Designing a nanobody against the FtsQ POTRA domain

Our target is the POTRA domain of cell division protein FtsQ from Xanthomonas campestris pv. campestris: WPLARLRVSGDFKRVPAEELRAVVLPYARSGFFAVKLQDAQDAIARLPWVESAQVRKRWPDVLEVHVVEH

Our starting nanobody, numbered sequentially along its chain, is: QVQLQESGGGLVQAGGSLRLSCAASGSIGSIDEMGWYRQAPGKQRELVAAIESGSSIRYANSVKGRFTISRDNAANTVYLQMNSLKPEDTAVYYCNVLVLPNPNEIDFYWGQGTQVTVSS

A model of the two together, with the target as the first chain:
Amino acid sequence: WPLARLRVSGDFKRVPAEELRAVVLPYARSGFFAVKLQDAQDAIARLPWVESAQVRKRWPDVLEVHVVEH
Amino acid sequence: QVQLQESGGGLVQAGGSLRLSCAASGSIGSIDEMGWYRQAPGKQRELVAAIESGSSIRYANSVKGRFTISRDNAANTVYLQMNSLKPEDTAVYYCNVLVLPNPNEIDFYWGQGTQVTVSS
């Protein structure tokens, strides 16, 4: 099942949508079982405003990301 | 939850035109940005065009002057007019929608994609 939705939660002061989209774009429409969660988590955590990120899959087609900002 | 309905793809000869559309429906709340991405065989997915609720527009350099993005806010529909098509434009085109349902959440949605094939 291809991932069709990415849901990002956090305590955002400003919504950095462009940076998030750029980082998550390689995972858009990835297969639900094929997606490498650790790679996605590491890519999001490299953003300079991100302290930590947790990535989970939610059946059938959602990637959930929780972000802690600095 | 948002549903995306893409249409307008197909087969066209080089130099031709196509118009893509993507209608968003469901719990569409506050749509912040709508746009188009494409993925050609053997290539990474790339931005083609995006339009924000504030009317700010972005294009990939490879399509500037040939493609025009627009949106109908009343219909929550985004369009991509593609002129002067080249074989290099052959790809699956995906509608993308950004929704801000509350200050603590960002939702990105992708459509199923529509094939565009440009023959030489």

Every structure and binding effect here comes from computation rather than measurement.

1. We begin with P103->L + I106->V + Y109->R in the binder's CDR3, and the variant scores below the start. Originally, I106 pairs its backbone with target V8 and rests against F12 and V15, Y109 hydrogen-bonds to target R5, and P103 grazes target F12. The variant cannot be placed reliably. Arginine facing target R5 may be repelled, but we cannot separate the edits. The start remains our working design.

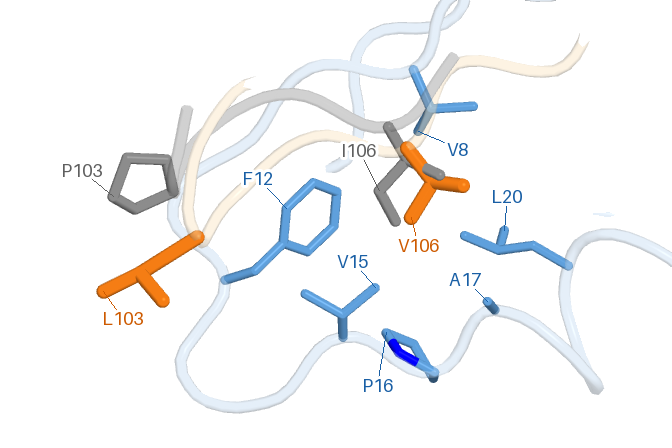
I106->V + P103->L laid onto the starting pose, with old side chains gray, new ones orange, and target residues including V8, F12 and V15 blue. The close-ups each come from a single predicted structure, whose polar contacts are dashed; some don't hold up in repeat predictions, and the text doesn't count them.

2. With E33->R + N104->R, the modelled interaction gets weaker. In the working design, E33 of CDR1 forms a salt bridge with target R21, and N104 makes a backbone hydrogen bond with target G10. No dependable binding geometry emerges, though reversing the charge opposite R21 is a plausible cost.

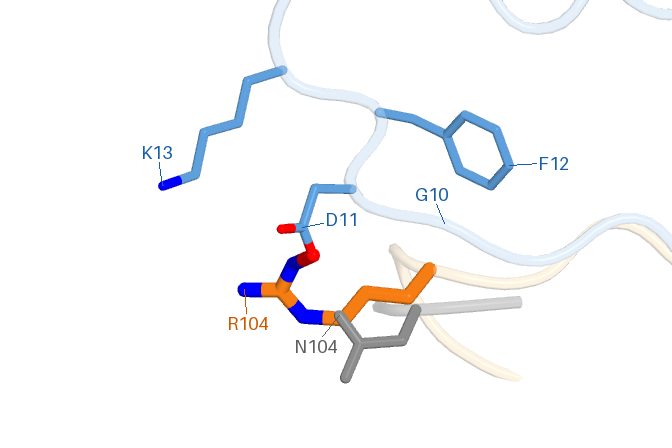
N104->R beside target G10, D11, F12 and K13.

3. L100->R + I106->M + F108->D, all in CDR3, is predicted to stabilize the complex. R100 trades leucine's packing against target V15 for a hydrogen bond to its backbone, and lies against target R14 despite their like charges. M106 keeps the backbone bond to target V8, and its flexible side chain touches L6, V8, V15 and A17. D108 keeps the backbone bond to target L6, but replaces aromatic packing against L20 and R21 with a salt bridge to R21. Binder D32 also gains a salt bridge to target R14. No single edit can take the credit, and all three enter the working design.

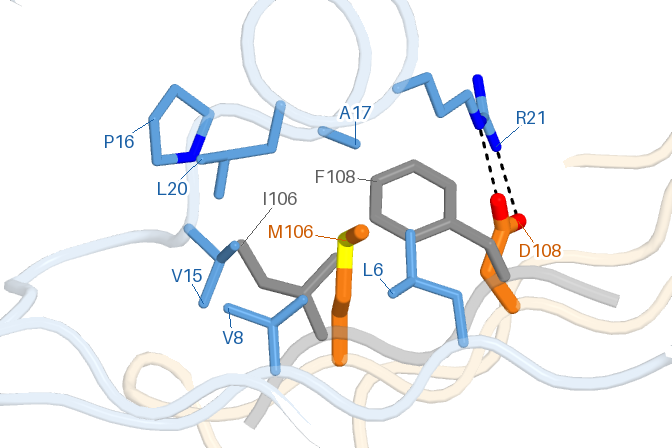
I106->M + F108->D among target L6, V8, V15, A17 and R21.

4. M106->W scores far below the working design. Tryptophan keeps the backbone bond to target V8 and touches L20 in place of V15. Elsewhere, binder D32 loses its salt bridge and Y37 its hydrogen bond to target R21. The rigid ring may be too bulky to fit without disturbing its surroundings.

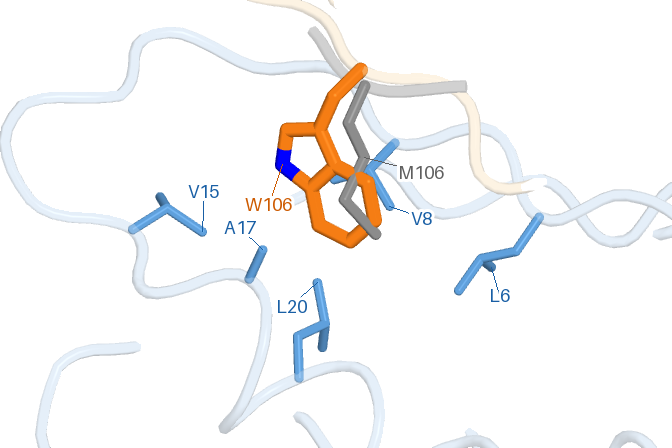
M106->W with target L6, V8, V15, A17 and L20.

5. R100->G is predicted to destabilize the complex greatly. Glycine has no side chain to lie against target R14 or reach the backbone of V15, and it makes no lasting contact. The bridge from binder D32 to target R14 also disappears.

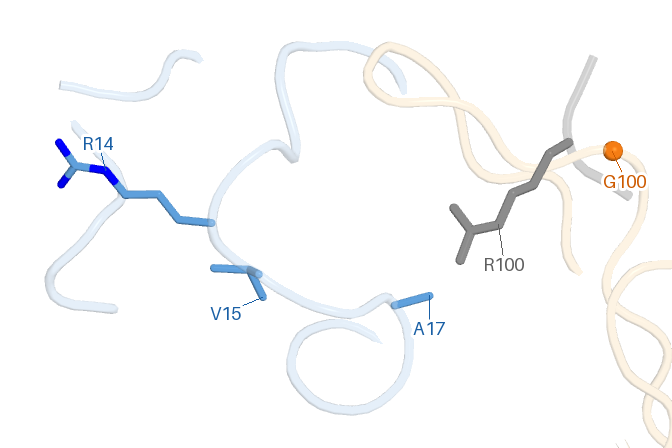
R100->G near target R14, V15 and A17.

6. R100->T makes the modelled interaction weaker. Threonine only brushes target V15, and binder D32 again loses its bridge. Together with the glycine result, this suggests that arginine's reach and hydrogen bonding are useful in this pose.

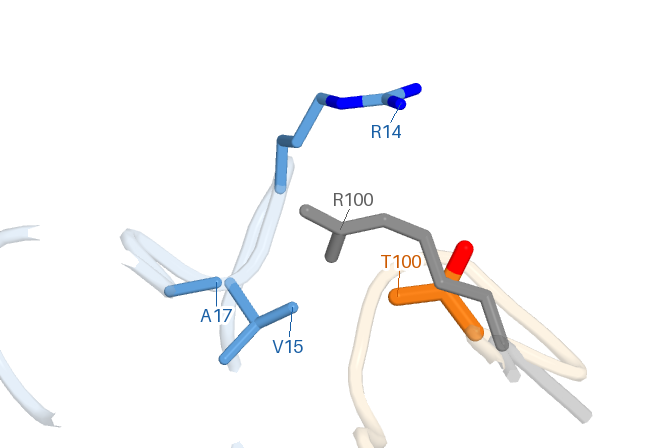
R100->T near target R14, V15 and A17.

7. L98->W, in CDR3, scores far below the working design. Leucine sits lightly against target A17 and R21, whereas the tryptophan variant finds no trustworthy placement. Light contact may not mean there is room for a large ring.

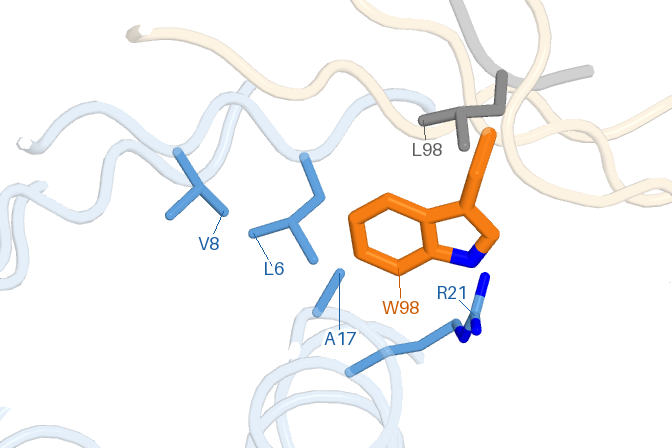
L98->W with target L6, V8, A17 and R21.

8. For M106->E + D108->H, the modelled interaction gets much weaker. The new geometry is uncertain, but either edit could hurt: glutamate brings a charge to the nonpolar patch around target L6, V8 and A17, and histidine removes the negative partner of target R21.

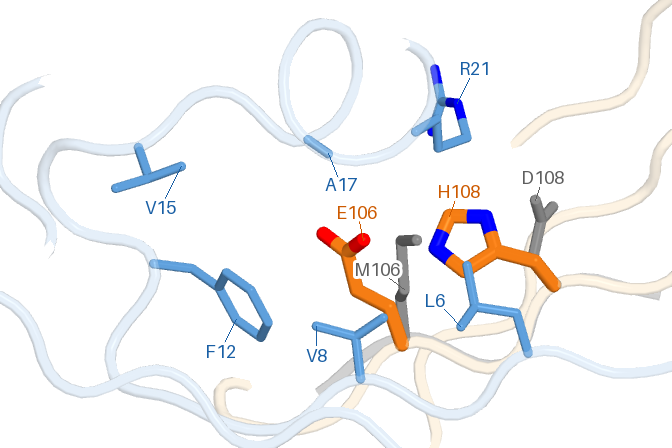
M106->E + D108->H among target L6, V8, A17 and R21.

9. D107->I, in CDR3, scores above the working design and is carried forward. Isoleucine gives up a salt bridge to target R5 but still lies against R7, whose long hydrocarbon stem can suit a nonpolar neighbour. The binder also shifts: R45 and N104 gain hydrogen bonds to the target backbone at L3 and G10, and L98 settles against target R21. Meanwhile, binder D32 and R58 lose their salt bridges. The benefit may lie in this rearrangement as much as in the side chain itself.

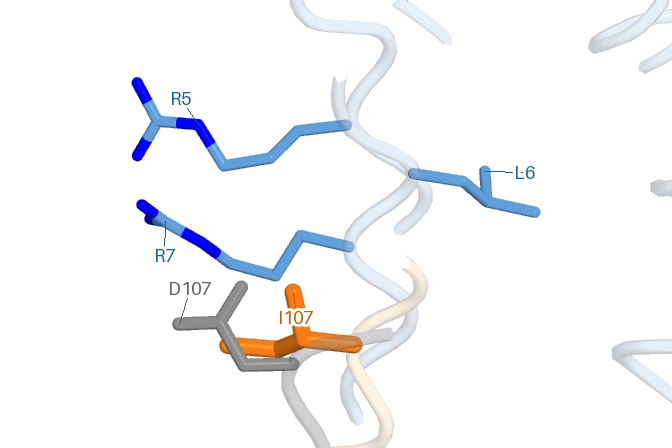
D107->I alongside target R5, L6 and R7.

10. D108->G is predicted to destabilize the complex severely. Aspartate pairs its backbone with target L6 and forms a salt bridge with R21. With glycine, the binder has no reliable placement, perhaps because the charge is gone and the backbone is more flexible.

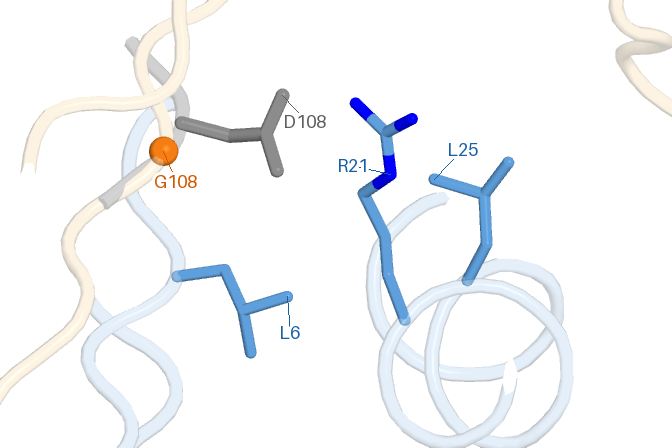
D108->G with target L6, R21 and L25.

11. With E33->D + E105->W, the variant scores far below the working design. Binder E33 bridges to target R21, while E105 only skims the stretch around target R7 and S9. A shorter acid might fall short, or tryptophan might crowd the strand, but the predicted arrangement is too uncertain to tell.

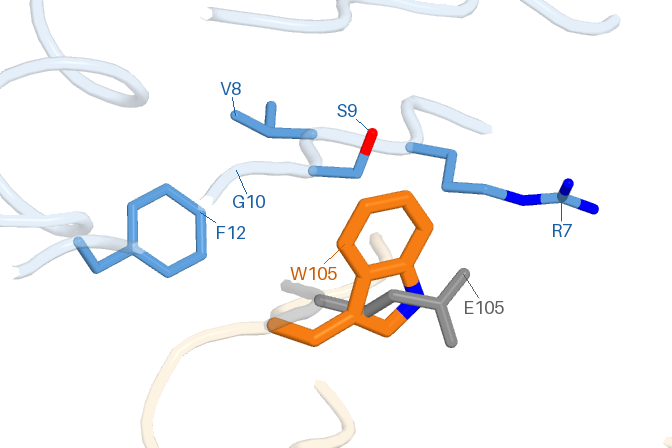
E105->W laid onto the working design's pose, near target R7, V8, S9 and F12.

12. L98->V + M106->G leaves the modelled interaction much weaker. Both original side chains lean on target R21, and M106 also touches target A17 and E18. We get no dependable structure, but shortening both presumably strips packing from this helix.

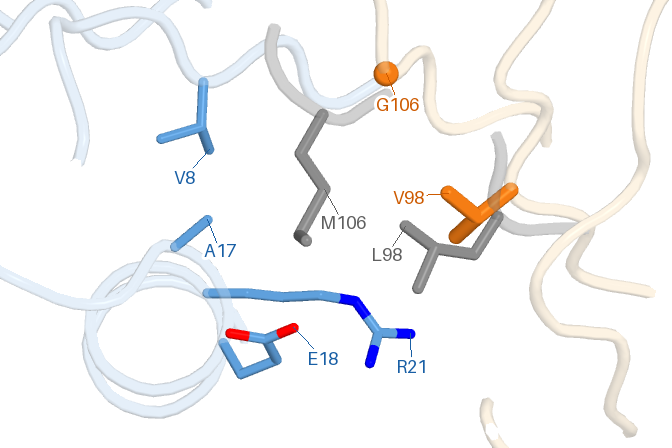
L98->V + M106->G laid onto the working design's pose, with target V8, A17, E18 and R21.

13. P103->T + I107->R + D108->G scores far below the working design. P103 has only glancing contacts around target D11, and the variant's own contacts are unclear. D108->G was already costly alone, so we cannot tell whether a positive charge beside target R5 and R7 adds to the damage.

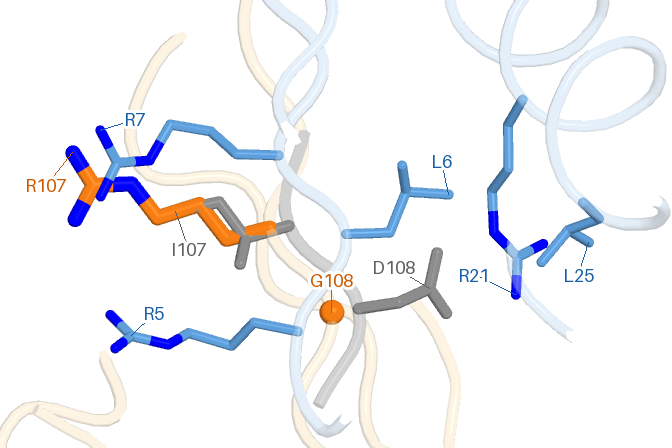
I107->R + D108->G laid onto the working design's pose, with target R5, L6, R7 and R21.

14. I107->Q is predicted to destabilize the complex greatly. Where isoleucine rests against target R7, polar glutamine just grazes L6 and R7. The binder shifts, and the contacts that its R45, L98 and N104 gained in variant 9 vanish. This supports the idea that isoleucine helps set the pose.

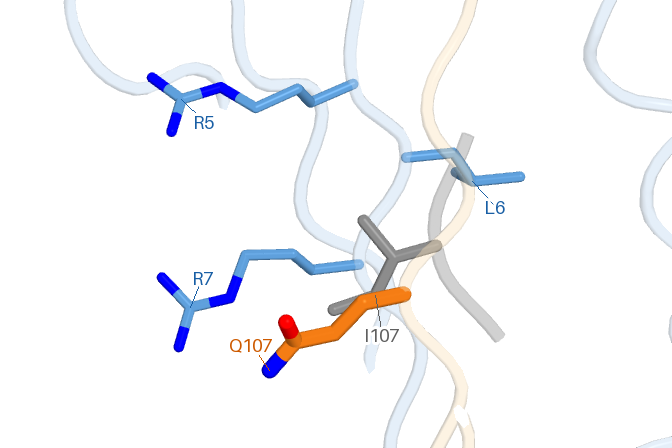
I107->Q alongside target R5, L6 and R7.

15. With D108->H alone, the modelled interaction gets much weaker. The binder cannot be positioned with confidence. Since both tiny glycine and larger histidine fare badly here, the likely common cause is losing the salt bridge to target R21.

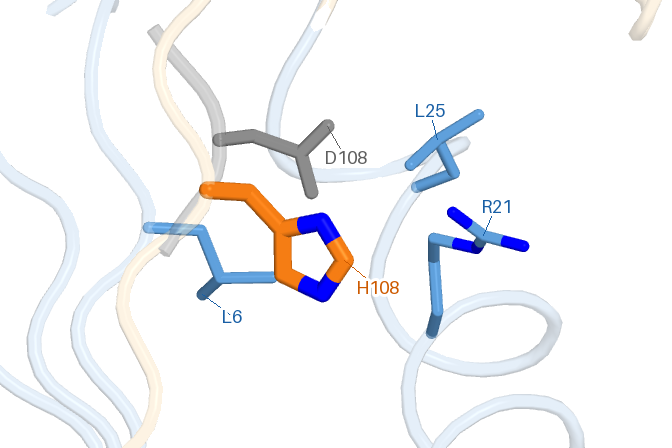
D108->H with target L6, R21 and L25.

16. E105->K scores far below the working design. Glutamate's contacts are faint and the variant has no settled pose, so contacts alone do not explain the drop. Repulsion between lysine and nearby target R7 is a reasonable guess.

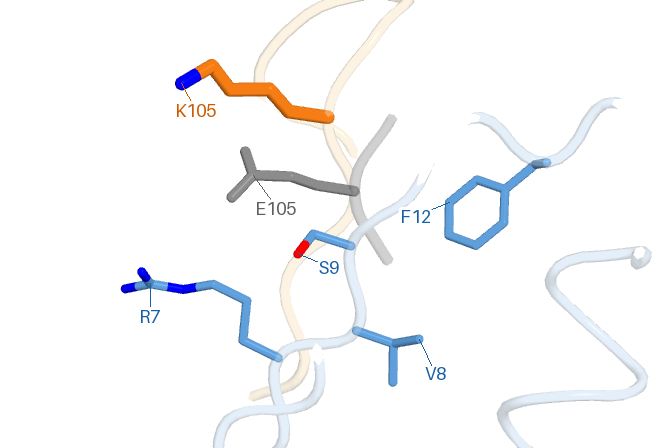
E105->K laid onto the working design's pose, near target R7, V8, S9 and F12.

17. S30->G + D32->M, in CDR1, makes the modelled interaction stronger, and both edits join the working design. Position 30 has no persistent target contact before or after, and position 32 goes from none to a light touch on target E18. Elsewhere, binder M106 gains packing against target V8, and binder R58 no longer sits near the like-charged target R21. The direct contacts explain little, so the effect may be indirect.

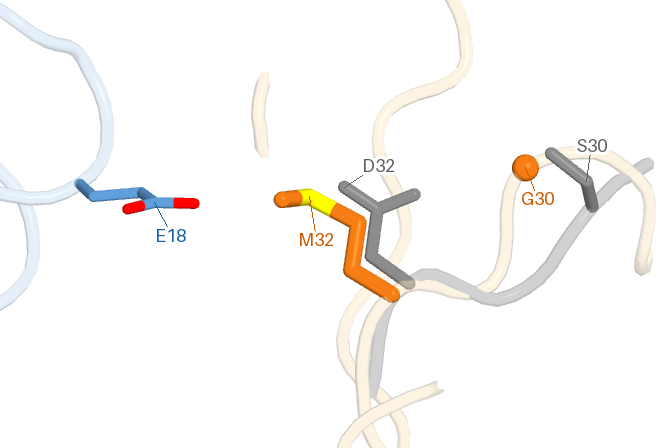
S30->G + D32->M with target E18.

18. E105->D + Y109->W scores about level with the working design, which we keep. The shorter acid loses packing against target R7 but retains the salt bridge, and tryptophan lies against target R5 as tyrosine does. Preserving charge and aromatic character appears to be enough.

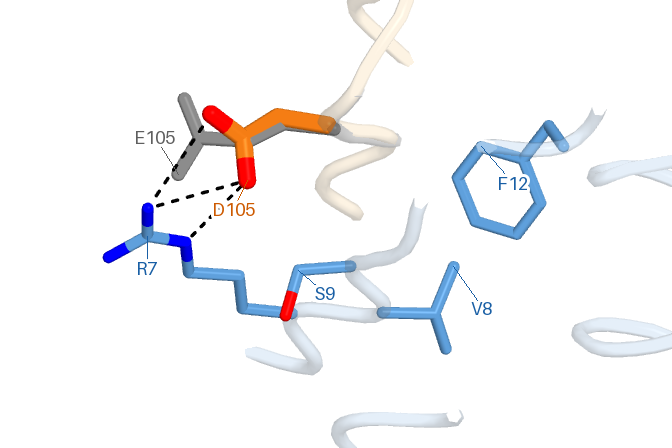
E105->D near target R7, V8, S9 and F12.

19. M32->Y + R100->M + Y109->I is predicted to destabilize the complex sharply. Position 32 loses its light touch on target E18, and position 100 its slight contact with target F12 and A17, while I109 still meets target R5. Binder R45, Y94 and L98 lose their contacts with target L3, P2 and R21, although others form. We cannot assign the loss to one edit.

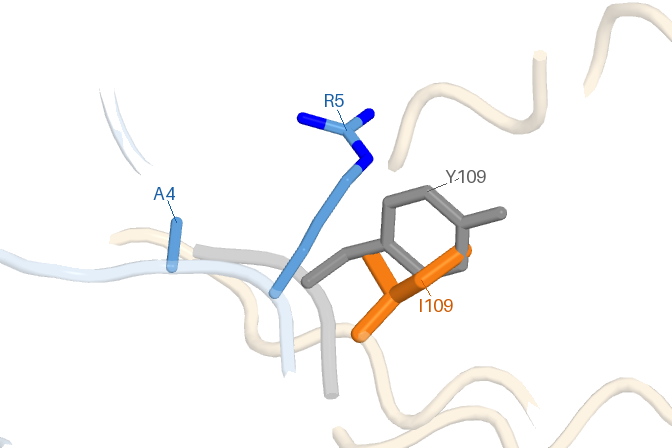
Y109->I beside target A4 and R5.

The best design overall is variant 17, which carries S30->G + D32->M + L100->R + I106->M + D107->I + F108->D. It scores far above the start, and its interface is predicted with confidence.

Its sequence is: QVQLQESGGGLVQAGGSLRLSCAASGSIGGIMEMGWYRQAPGKQRELVAAIESGSSIRYANSVKGRFTISRDNAANTVYLQMNSLKPEDTAVYYCNVLVRPNPNEMIDYWGQGTQVTVSS

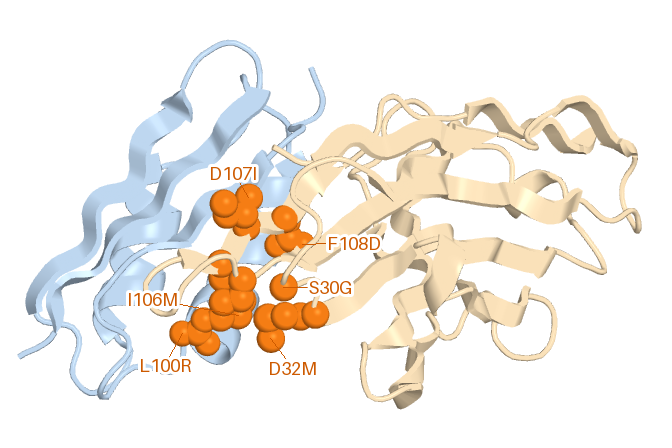
The final complex, with the target pale blue, the binder pale orange, and side chains that differ from the start as orange spheres.

So what does this target want? The predictions favor a CDR3 that runs alongside the target's strand, with binder positions 104, 106, 108 and the adjoining framework W110 making backbone hydrogen bonds to target G10, V8, L6 and A4. Framework Q44, R45 and Y94 add contacts with target S30, L3 and P2.

Toward the target's helix, they favor aspartate at binder position 108 to pair with target R21, a flexible nonpolar methionine at 106, and a medium-sized leucine at 98. Facing target R5 and R7, they favor an acid at 105, nonpolar isoleucine at 107 and probably an aromatic ring at 109. Arginine is preferred at 100, although its isolated tests precede the shift in pose, and binder E33 seems worth keeping, although it is never edited alone.

The predictions argue against tryptophan at 98 or 106, lysine at 105, glutamine at 107, small residues at 100, and giving up the acid at 108 once it is in place.